# A minibinder against a GntR family regulator

The target is a GntR family transcriptional regulator from Peptoniphilus, possibly just one domain of the protein. The binding site lay mainly along a glutamate-rich helix and extended onto neighbouring loops, a strand and another helix. All structures and changes in binding described here were computed, and none was checked by measurement.

Target sequence: MDKLNNEKLPIYMQIVEKFKHDILTGRLKSDEPLPSMRSLSKTMNVSLVTAKKAYDTMEELGLSYTIPGKGTFVNYQNLETIKEYKMMELEEKLSEMLIDAKNHGISKNQIIELLNLL

Starting binder, 83 residues: NRLFRRRAKFIQRQIRSIEKAMASGELNENYKRKGPVNNLKMLKKILERMDVEDEDDKKLKEELIKIIEELIEELEEQMRKSQ

Here is the predicted structure of the unmutated complex.
């Protein structure tokens, strides 16, 4: 039983992360329609309330937009900026790792070599 | 410095794209304005998180934030006028 699961996401966020990954990797294209809430509910085996919460969250994050009566679509304008923001977060983590490595006598070139083997 | 200038160039391209969409009438509906507003807010967050020491880069950062804030205000005002 997991009483403290800060790394485990609620079901609606797991759905959001799946779509976010598909959008950022290009599997879902800009202005492409997302499944209906009913179709998503059936495919993902979740309630309509959960499906709605996932889509509401995607729109709050700028990953999608909704045209009333037409559906929900992938949001082109935010894709590049979402990726750039993530790159900034990764840059901060890499900087921390390089400092830690330097404090243990490990050079930046040694870290680059490690990354190439991964 | 190099990272800031690369990001400033990216942010300027995003701003020009949004300004072009505003001028063309592409953003005449509220549902179309929400995406660009969210984009501008995220661009502002990117700028605010970057520590810049060079005086010319500081001026560019401040200028870009001001442009972004003005665009957000304009789009949000248009959204209020529609509802």

The binder met the target through its first two helices. Each mutant was made from the best design so far and compared with it, and substitutions were carried forward only when predicted binding improved.

## The face of the target's long helix

The complex formed with the binder bearing P36K and I46M was predicted to be tighter than the starting one. In the binder's second helix, Met46 kept isoleucine's packing against target Glu84, Tyr85 and Met88 and also reached Thr81, perhaps through its longer, flexible side chain. Lys36, like the proline, only grazed target Gln77, though removing a proline may have steadied the helix. Both substitutions were kept, their separate shares unknown.

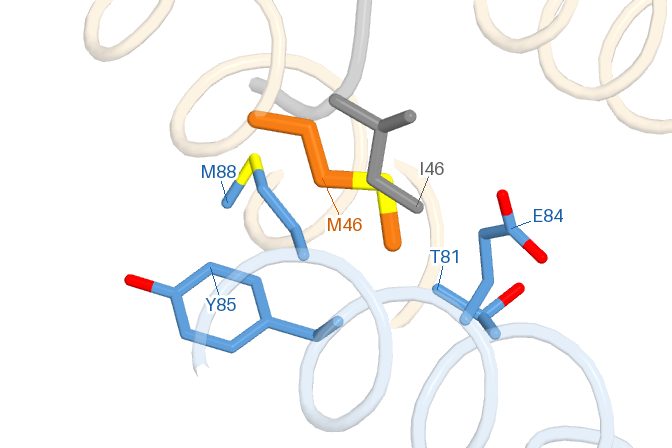
I46M beside target Thr81, Glu84, Tyr85 and Met88, with the old side chain gray, the new one orange and the target's residues blue. Only one of the repeated predictions is pictured each time, with dashes for its possible hydrogen bonds; the text follows the consensus of the predictions, so the two can differ.

L3R and L43M were made next, and the predicted outcome was essentially no change. Binder Arg3, in the first helix, hydrogen-bonded to target Ser95, whereas the leucine had only brushed Glu91. Binder Met43 and Met46, however, no longer packed against target Thr81, so gain and loss may have cancelled.

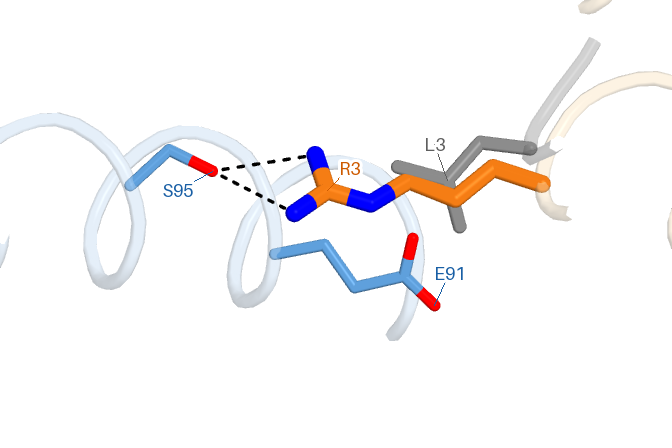
L3R near target Glu91 and Ser95.

With N38G and M46K, the binder was expected to bind far less readily. No reliable complex emerged, so the new contacts were unknown. Glycine removed a second-helix side chain that had hydrogen-bonded to the backbone of target Glu59, while lysine put a charge where methionine had lain against target Tyr85 and Met88. Either could have been costly.

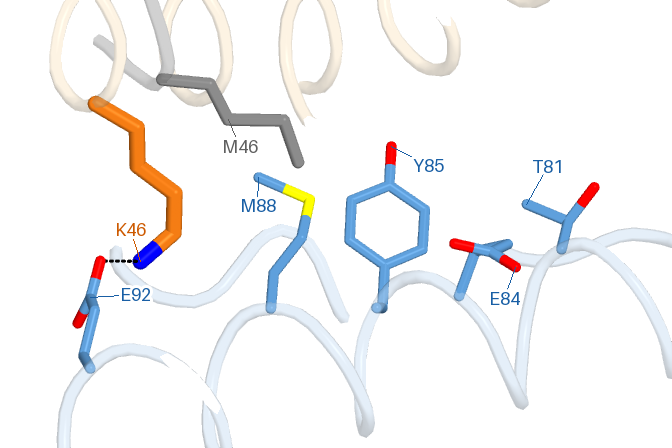
M46K with target Thr81, Glu84, Tyr85, Met88 and Glu92.

The binder bearing R7F, N39Q and L43V was predicted to form a much looser complex. Its position on the target could not be modelled with confidence. Binder Arg7 had made salt bridges to target Glu84 and Glu91, which phenylalanine cannot do. The other substitutions altered side-chain length against target Thr81, where binder Asn39 had hydrogen-bonded and Leu43 had packed.

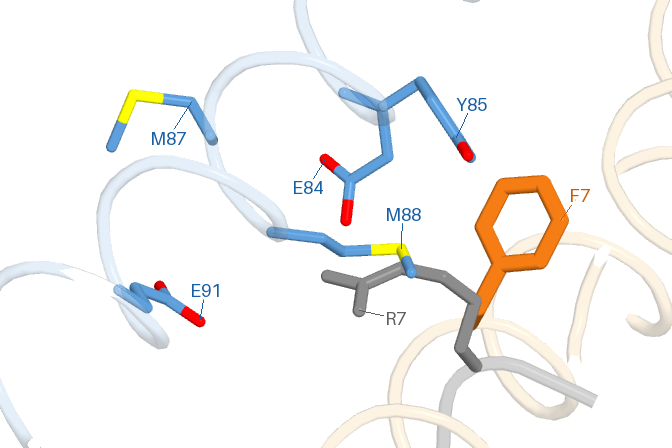
R7F among target Glu84, Tyr85, Met87, Met88 and Glu91.

## Around target Glu80 and the nearby loop

S17K, G35I and N38V together brought a predicted improvement. Binder Lys17 formed a salt bridge with target Glu80, where serine had made no steady contact. Binder Ile35 packed against target Tyr65 and Gln77, replacing glycine's backbone hydrogen bond to Asn78, while Val38 gave up the bond to target Glu59. The added charge pair and packing plausibly outweighed these losses, and all three substitutions were carried forward.

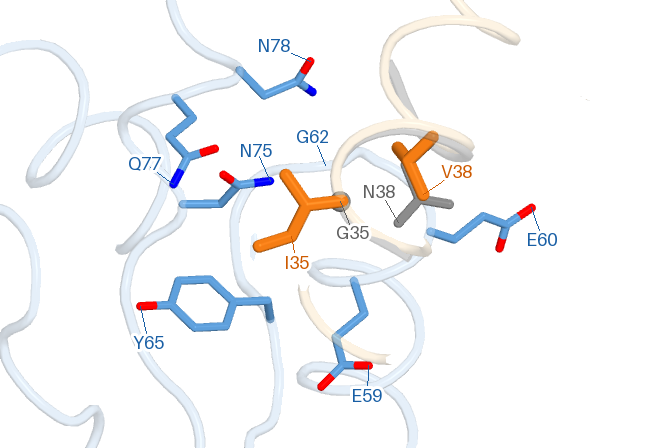
N38V and G35I near target Glu59, Glu60, Tyr65, Gln77 and Asn78.

Given F10Y, I35W and L43Y, the binder was modelled as binding much less readily. Both new tyrosines hydrogen-bonded to target Thr81, and binder Trp35 extended its packing to target Asn75. Yet binder Asn39 lost its own bond to Thr81, and Lys36 lost a bond it had by then formed with target Gln77. The bulkier rings may have disturbed an existing polar network.

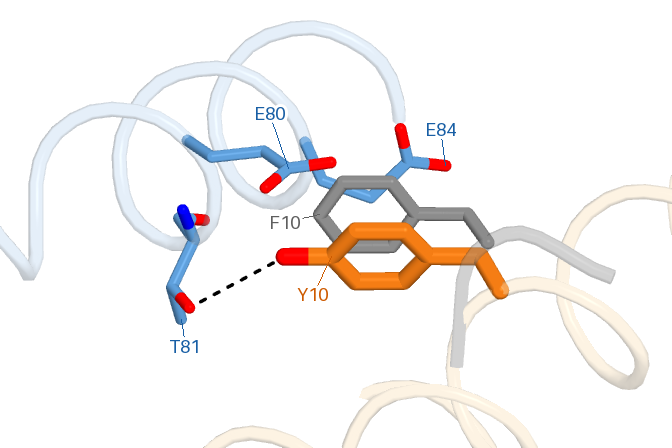
F10Y against target Glu80, Thr81 and Glu84.

The complex with F10M, Q14D and V38K was predicted to be far looser. Binder Met10 lacked phenylalanine's packing on target Thr81. Binder Asp14 hydrogen-bonded to that threonine but brought negative charge near target Glu80, whose salt bridge with binder Lys17 disappeared. Binder Lys38 only skimmed target Glu59 and Glu60, apparently offering little compensation.

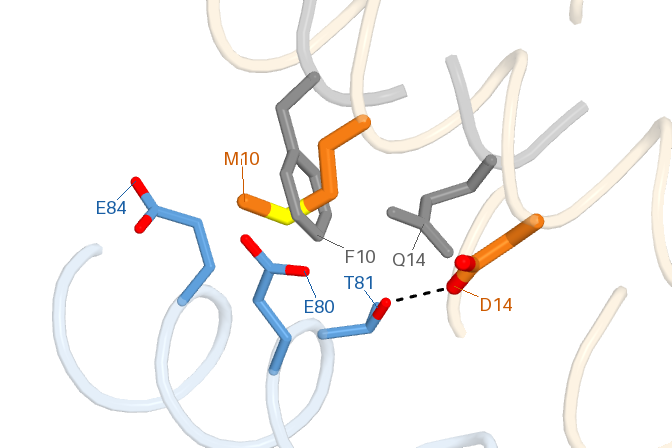
F10M and Q14D beside target Glu80, Thr81 and Glu84.

## The flanks of the interface and the binder's surface

For R7K and Y31E, the computed outcome was a steep decline. The binder shifted on the target, and its Lys7 lay against target Tyr85 and Met88 without arginine's salt bridges. Binder Glu31 paired with target Lys70 but lost tyrosine's packing on Tyr65. A positive charge alone seemed unable to replace arginine's broad guanidinium group, although the change at position 31 could also have caused the shift.

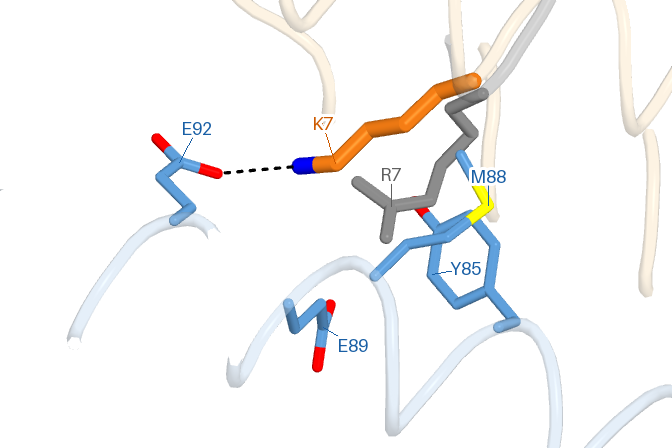
R7K near target Tyr85, Met88, Glu89 and Glu92, with the old binder laid onto the new pose.

Carrying E29A and E63Q, the binder was predicted to bind more readily. Neither position, one in a loop and one in the third helix, touched the target steadily before or after. Elsewhere, binder Ile35 gained a backbone hydrogen bond to target Asn78, and Met42 packed against that residue. Shedding negative charge may have eased the approach to an acidic site, but the contacts did not establish a cause. Both substitutions were kept.

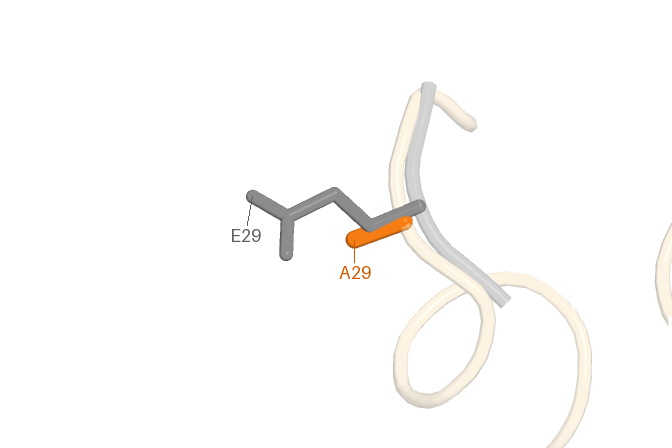
E29A, with no target residue close enough to be drawn.

The binder bearing K36A, M46I and D51K gave a much looser predicted complex. Binder Ala36 could not make lysine's hydrogen bond to target Gln77, and Ile46 fell short of target Thr81. The recently gained contacts with target Asn78 also vanished. Binder position 51, in a loop, stayed clear of the target.

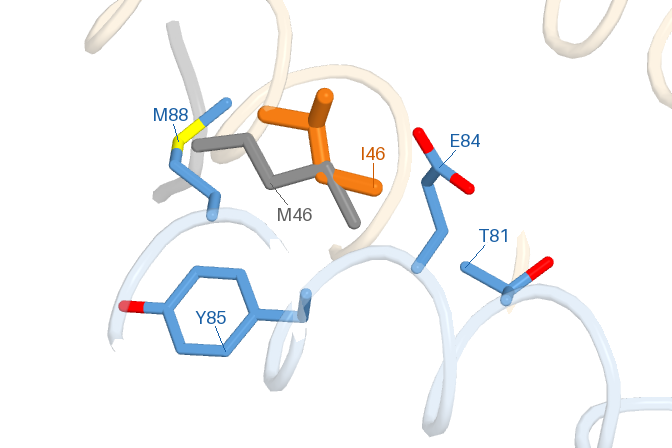
M46I against target Thr81, Glu84, Tyr85 and Met88.

## Target Glu59 and the binder's second helix

L3M, K34Y and L43I led to a large predicted decline. Binder Met3 packed against target Glu91, but Tyr34 could not keep lysine's salt bridge to target Glu59. Binder Ile43, branched close to the backbone, scarcely reached target Thr81, on which leucine had rested.

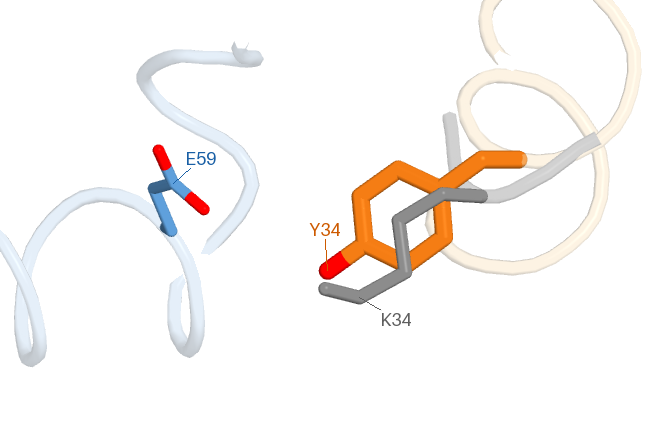
K34Y near target Glu59.

With K17I and K34E, the binder was expected to bind far less readily. Its salt bridges to target Glu80 and Glu59 were both lost, and neither new side chain found a steady partner. Glu34 may also have been repelled by the target's Glu59. The result suggested that at least one of these binder lysines mattered.

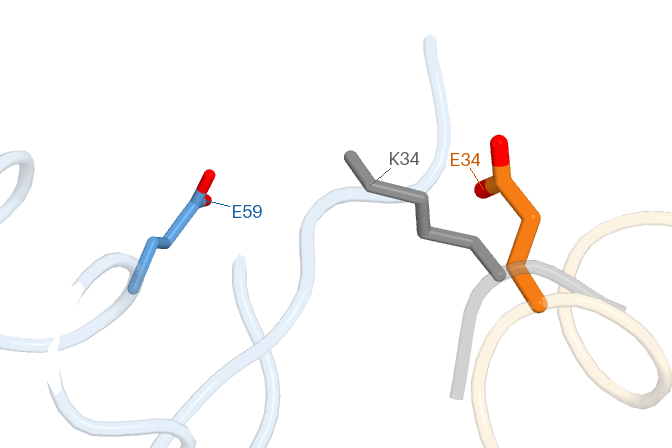
K34E near target Glu59.

The complex with M42F and K45M was modelled as much looser. Binder Phe42 kept methionine's contacts with target Thr81 and Ile82 and traded Asn78 for Leu61 and Tyr85, while position 45 still only grazed Tyr85. Binder Lys36 lost its bond to target Gln77. The rigid ring may have fitted poorly, or the lost charge may have counted, but the contacts hardly explained so large a drop.

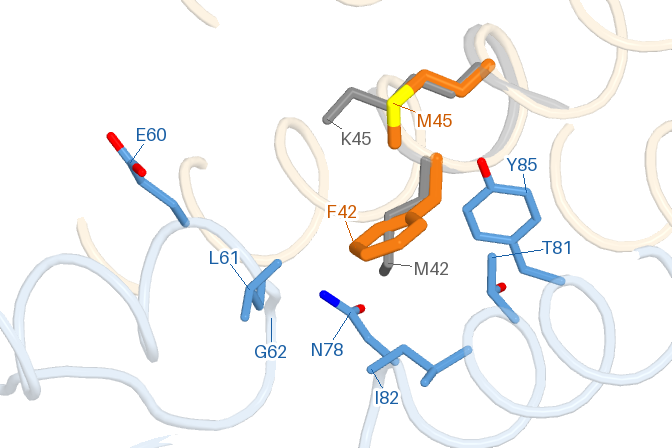
M42F and K45M among target Leu61, Asn78, Thr81, Ile82 and Tyr85.

For I35S and V38A, the predicted outcome was a decline. Binder Ser35 hydrogen-bonded to target Asn75 but gave up packing against Tyr65 and Gln77, and Ala38 touched the target as lightly as valine had. A small polar side chain seemed a poor exchange for isoleucine's nonpolar surface.

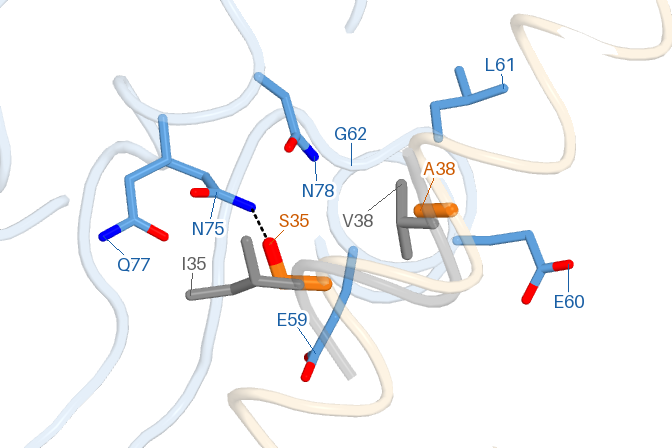
I35S and V38A near target Glu59, Glu60, Asn75, Gln77 and Asn78.

Given V38N and M46I, the binder was predicted to bind about as before. Binder Asn38 regained its hydrogen bond to the backbone of target Glu59, while Ile46 again missed target Thr81. Unless the asparagine masked a large cost, M46I was probably not the main cause of the earlier drop with K36A and D51K.

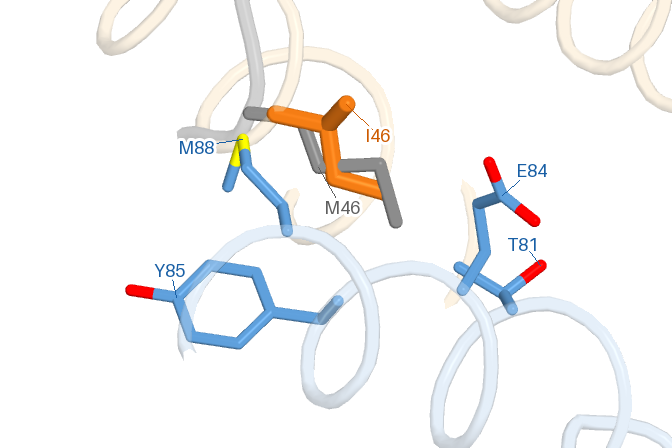
M46I beside target Thr81, Glu84, Tyr85 and Met88.

The binder bearing F10W, Y31L and V38L was predicted to form a far looser complex. Binder Trp10 met the same target residues as phenylalanine, and Leu38 remained peripheral, but Leu31 lost tyrosine's packing on target Tyr65 and Ile67. Hydrogen bonds to target Gln77, Asn78 and Glu80 also disappeared. Losing the ring at position 31 or enlarging the one at position 10 may have unsettled the fit.

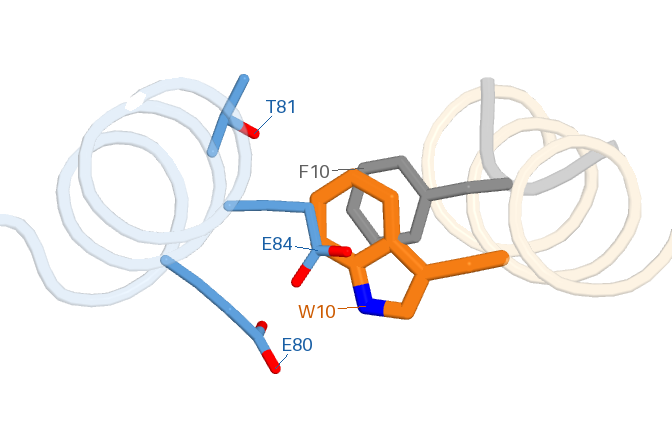
F10W against target Glu80, Thr81 and Glu84.

## What the target wants from a binder

The best design overall carried S17K, E29A, G35I, P36K, N38V, I46M and E63Q. It was predicted to bind far better than the starting binder, with a confidently modelled interface.

Final sequence: NRLFRRRAKFIQRQIRKIEKAMASGELNANYKRKIKVVNLKMLKKMLERMDVEDEDDKKLKEQLIKIIEELIEELEEQMRKSQ

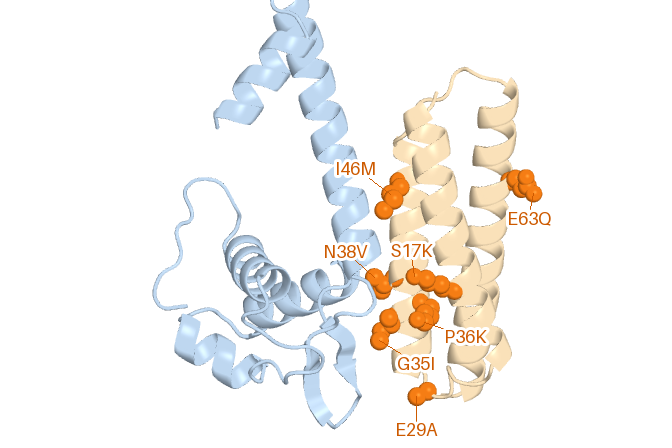
The final complex, with the target pale blue, the binder pale orange and the side chains that differ from the start shown as orange spheres.

Because substitutions came in groups, the lessons for individual positions were inferences. The predictions favored positive side chains facing the target's glutamates: binder Arg6 and Arg7 at Glu84 and Glu91, Lys17 at Glu80, Lys34 at Glu59, and Arg49 at Glu89 and Glu92.

They also favored a nonpolar centre, with binder Phe10, Met42, Leu43 and methionine or isoleucine at position 46 covering the target helix around Thr81. Binder Tyr31 and Ile35 packed against the target's Tyr65 strand, while Lys36 and Asn39 hydrogen-bonded to target Gln77 and Thr81. Binder position 38 accepted valine or asparagine.

The predictions argued against removing salt bridges, adding acidic residues near the target's glutamates, placing a charge at binder position 46, or crowding Thr81 with larger rings. New hydrogen bonds often failed to rescue mutants that had lost established contacts.